# Mutations in a minibinder for glutamyl-tRNA(Gln) amidotransferase subunit E

A methionine, flanked by leucines and lysines on one helix, marks the binding site on glutamyl-tRNA(Gln) amidotransferase subunit E. A 91-residue minibinder faces this site with its first and fourth helices. All structures and binding effects described here are predicted by computation, and none is measured in a laboratory.

Target sequence: MSLKETLLQDLKEAMKEKDTIRKNTVQLVRSGILQIEKDNHVELDDDGIIDVIAKELKKRRDSLPEFEKSGRIDLIENLNKEIEVLLGYLPKQLTEDEIKKIVEETIAETGASSVKEMGKVMGAVSSKTKGRADNKVVSGYVKELLSKK

Starting binder: SDVDEVIDELFDAGDAMLEARNPKDAEKALKLLEELLEKAEKDPKKYRKAIGFLRELLDKAKKLDFDDEDDIDELVAIGNELLNRISRVNQ

A model of the two together, with the target as the first chain:
Amino acid sequence: MSLKETLLQDLKEAMKEKDTIRKNTVQLVRSGILQIEKDNHVELDDDGIIDVIAKELKKRRDSLPEFEKSGRIDLIENLNKEIEVLLGYLPKQLTEDEIKKIVEETIAETGASSVKEMGKVMGAVSSKTKGRADNKVVSGYVKELLSKK
Amino acid sequence: SDVDEVIDELFDAGDAMLEARNPKDAEKALKLLEELLEKAEKDPKKYRKAIGFLRELLDKAKKLDFDDEDDIDELVAIGNELLNRISRVNQ
């Protein structure tokens, strides 16, 4: 069963169970998929759908510090629940050690030698990590290693 | 259950509208919505919480010209609205 079909089935179940957070989260992902398909005249495969889910996950992880500053426990709990929903569709996440190894290999492969080339390295790492790595962790290692050159 | 069945039917119609890419897809989706409303009118107790918005959304969809790409976009928007209203069935 494709990821698109799984998302559809999970949305139906969330509606029947009155699971509002799961319903809204999955519906947002499906809407994103359909918009891309319409705009580009394509049908996304599972890899394309993983990219949509990873983008939505990134948005929520990036927002989390502001929610934590607010002190609104209810909002933080809802955001974390959305994150857990999205993570359930993604492949197993890479450990920090695995990310570091990929970054080291990518810097070596690209020949990058300064922070000025960070964008080049980040682009190459993102294709290798596809939905399995937190970009804040990746960028931290890239910046650290390029700064030592 | 009857509620679960109504949710499934509404979902199938809404999804067909969201997936419309061309006039053929759009006409298929409109037909599904028309057939669902016809079914609902024959069993108004079962579809009590849906029949009002089904009529409203079908009236909007019938006014569209599917040879116009903007109107296919509007059909997609109507499909989104249908999916958002499904929760009313389960209240």

Each design is made from, and compared with, the best one so far, called the incumbent.

## Lysine in place of Phe11

How does binding shift, if at all, with lysine in place of Phe11? It is predicted to shift sharply downward. On the binder's first helix, Phe11 nestles against the target's Leu8, Leu11, Lys12 and Met15, whereas the lysine design has no reliable bound arrangement. A positive charge probably suits this greasy, lysine-edged patch poorly.

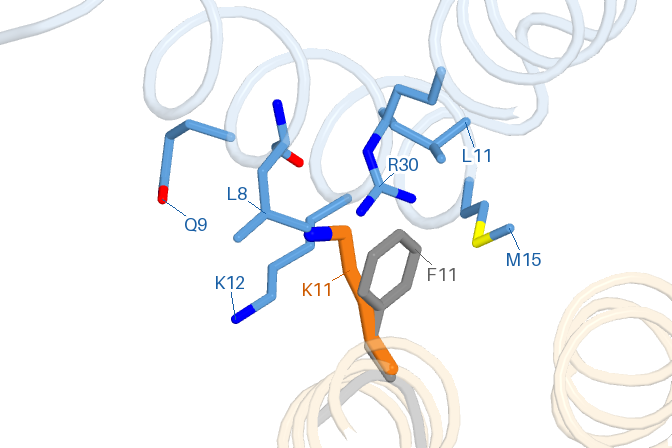
Lysine (orange) in place of Phe11 (gray), overlaid on the incumbent's pose, with target residues including Leu8, Leu11, Lys12 and Met15 in blue. Here and below, any dashes link polar atoms that lie close in one sampled model; the text counts only contacts that most of the models share.

## Tryptophan in place of Asp4

Does tryptophan in place of Asp4 make a better or a worse binder? A far worse one, by prediction. Asp4, early in the first helix, rests against the target's Lys16, and with tryptophan the binder's placement becomes uncertain. The bulky ring may fit badly, or the loss of negative charge near the lysine may matter.

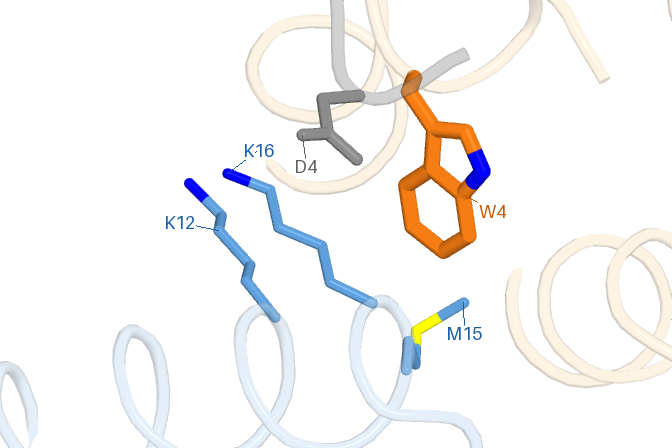
Tryptophan in place of Asp4, with the target's Lys12, Met15 and Lys16.

## Valine in place of Ile7

Is valine in place of Ile7 likely to make the binder stickier? No, it is predicted to be less sticky. Ile7, on the first helix, leans on the target's Lys16, and the valine design cannot be positioned with confidence. Valine is one carbon smaller and may cover the lysine's hydrocarbon stem less well.

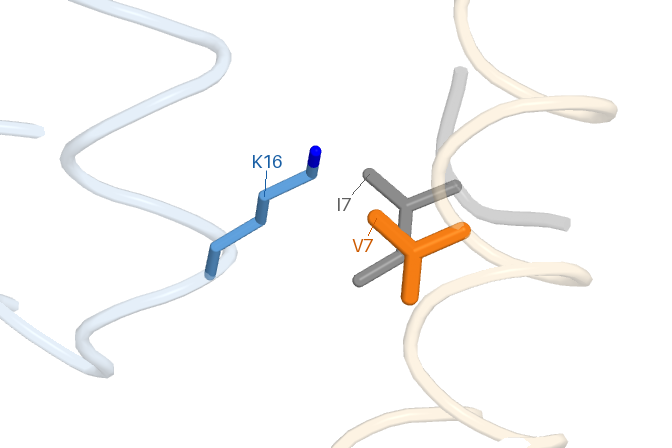
Valine in place of Ile7, with the target's Lys16.

## Leucine in place of Asp8

Does the design with leucine in place of Asp8 hold the target more tightly? Seemingly not; its modelled grip loosens greatly. Asp8, on the first helix, forms a salt bridge with the target's Lys16. Leucine has a similar branched shape but no charge, which may be why no dependable complex emerges.

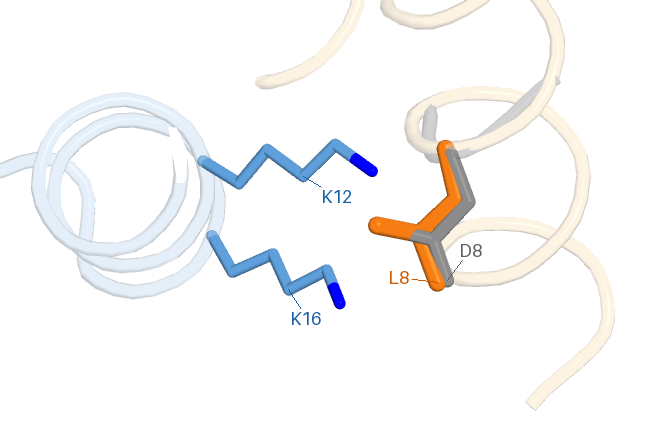
Leucine in place of Asp8, overlaid on the incumbent's pose, with the target's Lys12 and Lys16.

## Histidine in place of Phe11

Which way, if any, does binding move with histidine in place of Phe11? Computed binding moves steeply downward. Phenylalanine's contacts with the target's Leu8, Leu11, Lys12 and Met15 give way to an uncertain placement. Histidine is aromatic but smaller and more polar, suggesting that the patch needs hydrophobic bulk and that a ring alone is insufficient.

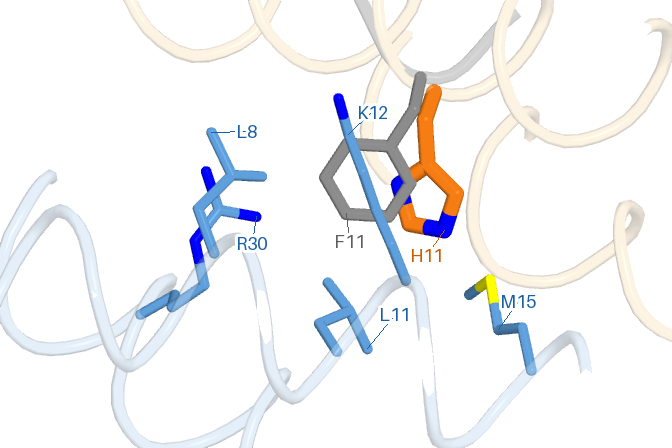
Histidine in place of Phe11, with the target's Leu8, Leu11, Lys12, Met15 and Arg30.

## Glutamate in place of Asp12

Is the binder better or worse with glutamate in place of Asp12? Neither; predicted binding stays comparable, and the incumbent remains. Asp12, on the first helix, forms a salt bridge with the target's Lys12, while the longer glutamate finds no lasting partner. That particular bridge therefore seems to contribute little.

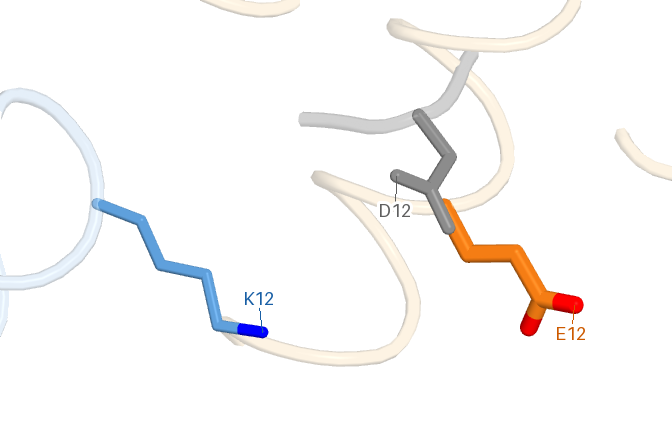
Glutamate in place of Asp12, with the target's Lys12.

## Glutamine in place of Asp8

Should glutamine in place of Asp8 make the binder stickier? No, it is expected to be much less sticky. The mutation removes the charge that pairs with the target's Lys16, and no trustworthy bound structure results. Since polar glutamine fares badly just as leucine does, the charge itself appears important.

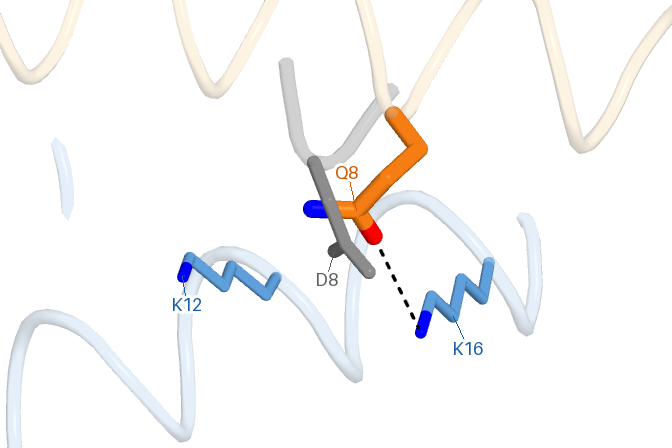
Glutamine in place of Asp8, with the target's Lys12 and Lys16.

## Glutamate in place of Leu18

Does glutamate in place of Leu18 give a tighter hold? Seemingly yes; predicted binding improves, and this design becomes the incumbent. Leu18, on the first helix, touches the target's Leu34, whereas glutamate forms a salt bridge with the target's Arg30. Elsewhere, the binder's Ser87 gains contact with the target's Lys23. The new charge pair plausibly outweighs the lost hydrophobic contact.

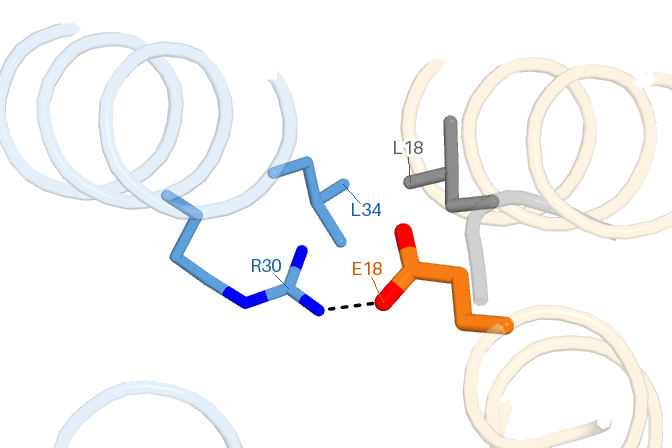
Glutamate in place of Leu18, with the target's Arg30 and Leu34.

## Tyrosine in place of Asp8

How does binding respond, if at all, to tyrosine in place of Asp8? It falls a long way in the prediction. In this incumbent, Asp8 bridges to both Lys12 and Lys16 of the target, and the tyrosine design has no well-defined placement. A neutral aromatic ring apparently cannot stand in for a carboxylate between these lysines.

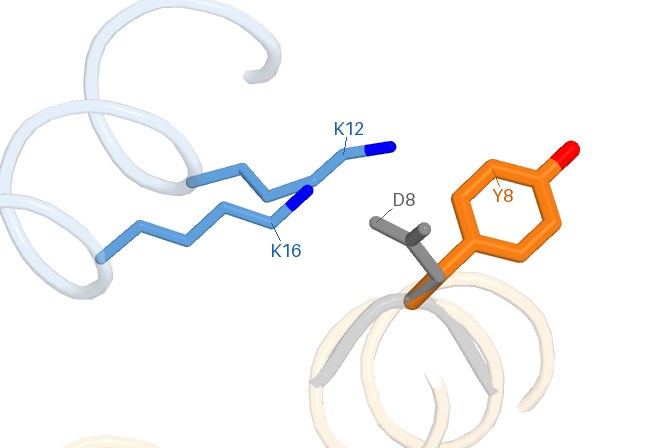
Tyrosine in place of Asp8, overlaid on the incumbent's pose, with the target's Lys12 and Lys16.

## Glutamate in place of Asn90

Does glutamate in place of Asn90 turn this into a better or a worse binder? A worse binder, as modelled. Asn90, near the end of the fourth helix, hydrogen-bonds to the target's backbone at Met15 and Lys16 and lies against its Lys18. Glutamate merely rests against Met15. The likely reason is that an amide can donate hydrogen bonds to backbone carbonyls, which a carboxylate cannot.

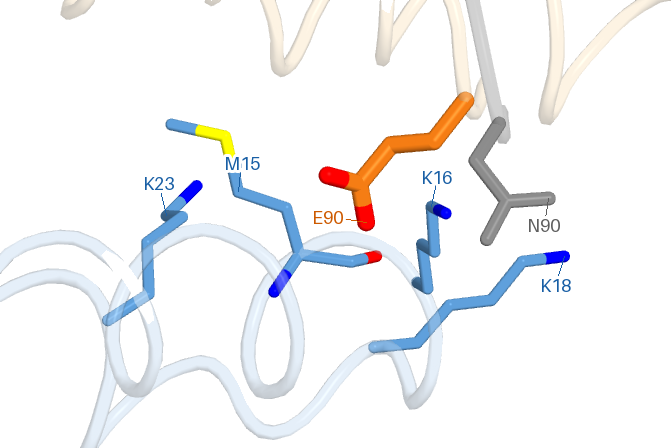
Glutamate in place of Asn90, with the target's Met15, Lys16, Lys18 and Lys23.

## Isoleucine in place of Leu83

Is isoleucine in place of Leu83 likely to add stickiness? Yes, the design is predicted to be stickier and becomes the incumbent, with Glu18 retained. Leu83, on the fourth helix, only grazes the target's Leu8, Met15, Gln27 and Arg30, while isoleucine settles against Leu8. Branching nearer the backbone probably puts the same hydrophobic bulk where it fits better.

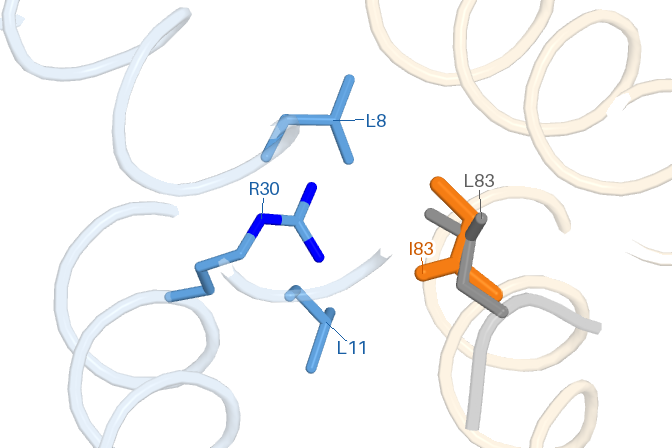
Isoleucine in place of Leu83, with the target's Leu8, Leu11 and Arg30.

## Valine in place of Ile7, with Glu18 and Ile83 present

Does valine in place of Ile7 tighten this incumbent's hold? Seemingly not; its computed grip loosens. Both side chains touch the target's Lys16, so the contacts alone do not explain the loss. Its recurrence in a different background suggests that isoleucine's extra carbon is useful.

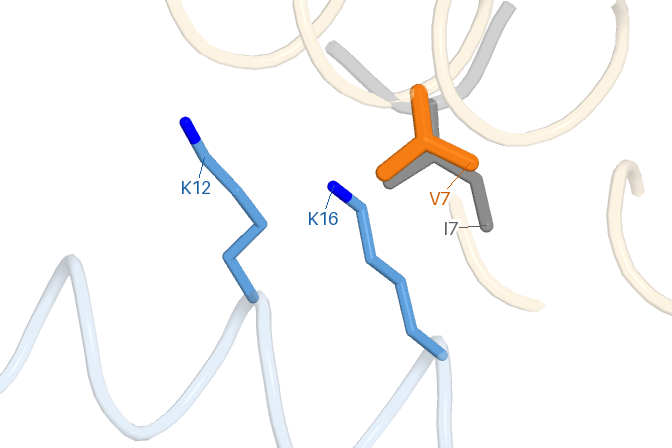
Valine in place of Ile7, with the target's Lys12 and Lys16.

## Aspartate in place of Asn84

Does binding shift with aspartate in place of Asn84? No appreciable shift is predicted, so the incumbent stays. Asn84, on the fourth helix, hydrogen-bonds through its backbone to the target's Gln27, which aspartate only brushes. Meanwhile, the binder's Arg21 gains a salt bridge with the target's Glu43, and the binder's Asn80 a hydrogen bond to the target's Ser31. These changes may offset one another.

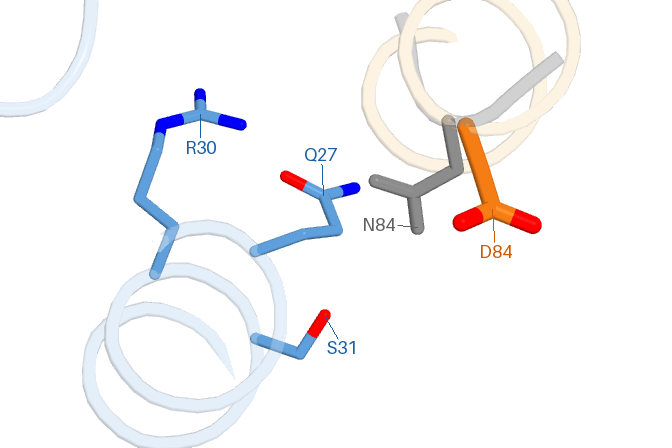
Aspartate in place of Asn84, with the target's Gln27, Arg30 and Ser31.

## Threonine in place of Ile86

Does threonine in place of Ile86 yield a better or a worse binder? A better one by prediction, and Thr86 joins Glu18 and Ile83 in the incumbent. Both side chains meet the target's Met15 from the fourth helix, so the local contact offers no explanation. Elsewhere, the binder's Ile7 gains contact with the target's Lys12, and the binder's Arg21 pairs with the target's Glu43. The smaller side chain may let the binder seat itself a little differently.

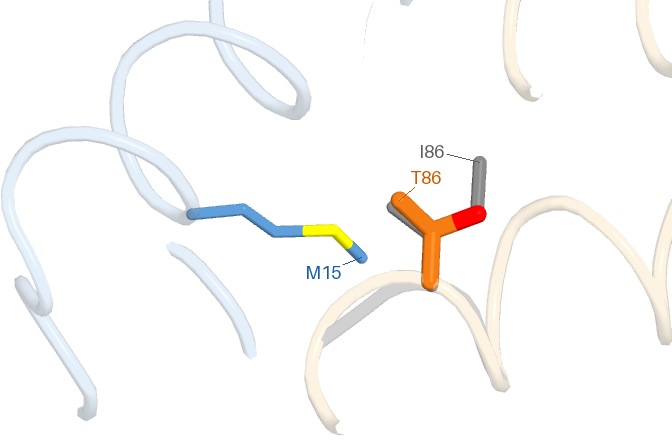
Threonine in place of Ile86, with the target's Met15.

## Tryptophan in place of Asp8

Would tryptophan in place of Asp8 make the binder stickier? No, it is modelled as less sticky. The salt bridges with the target's Lys12 and Lys16 disappear, and tryptophan scarcely reaches Lys12. The binder's Glu18 gains contact with the target's Leu34, but this apparently does not make up for the missing charge.

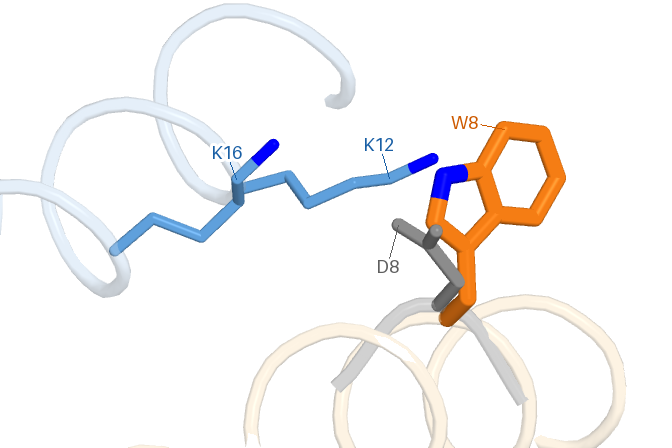
Tryptophan in place of Asp8, with the target's Lys12 and Lys16.

## Glutamine in place of Asn80

Does the binder hold on more tightly with glutamine in place of Asn80? Seemingly not; its predicted grip stays similar, and the incumbent stands. On the fourth helix, glutamine keeps asparagine's contact with the target's Leu34 and adds a hydrogen bond to the target's backbone at Arg30.

The binder's Asp73 trades contact with the target's Lys38 for a hydrogen bond to the target's His41, and the binder's Glu74 pairs with that lysine. However, the binder's Arg21 loses its bridge to the target's Glu37, and the binder's Glu19 nears the target's like-charged Glu5. Gains and losses seem to cancel.

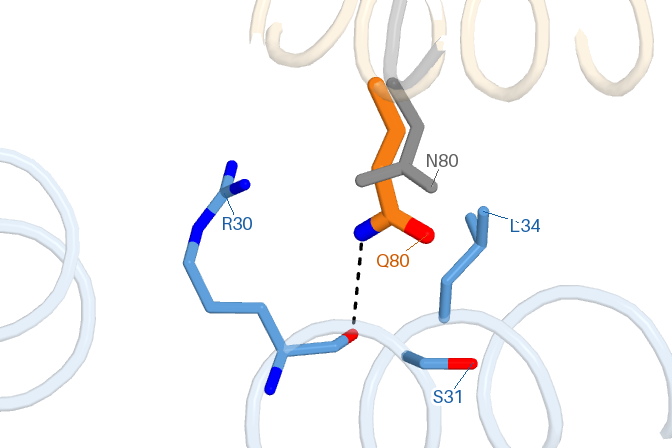
Glutamine in place of Asn80, with the target's Arg30, Ser31 and Leu34.

## What this target wants from a binder

The best design overall carries glutamate in place of Leu18, isoleucine in place of Leu83 and threonine in place of Ile86. It is predicted to bind far better than the start, and its interface is modelled with confidence.

Final binder: SDVDEVIDELFDAGDAMEEARNPKDAEKALKLLEELLEKAEKDPKKYRKAIGFLRELLDKAKKLDFDDEDDIDELVAIGNELINRTSRVNQ

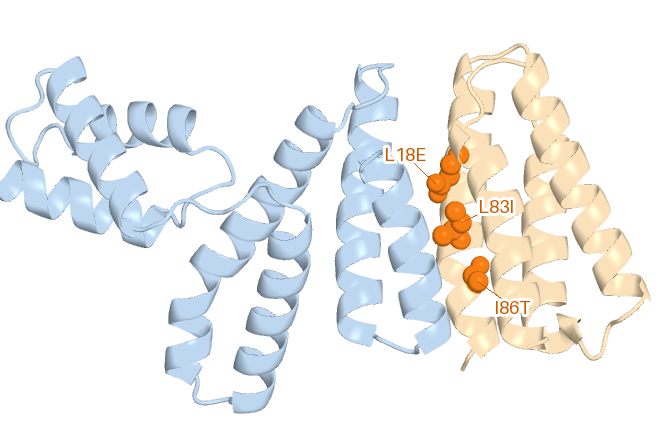
The whole final complex, with the target pale blue, the binder pale orange and the side chains of the binder's Glu18, Ile83 and Thr86 as orange spheres.

On the binder's first helix, the predictions favor a hydrophobic ring, Phe11, against the target's Leu8, Leu11, Lys12 and Met15. They favor acids facing the target's positive charges, with Asp8 opposite Lys12 and Lys16, and Glu18 opposite Arg30. They also favor keeping the binder's Asp4 and Ile7 against the target's Lys16.

On the fourth helix, they favor branched, hydrophobic Ile83 against the target's Leu8, compact Thr86 beside the target's Met15, and the amide of Asn90 for hydrogen bonds to the target's backbone. Binder positions 12, 80 and 84 tolerate the conservative mutations tried, without clear gain.

The changes to avoid, by these predictions, are a polar or charged residue at binder position 11, loss of the negative charge at 8, tryptophan at 4, the smaller valine at 7 and glutamate at 90.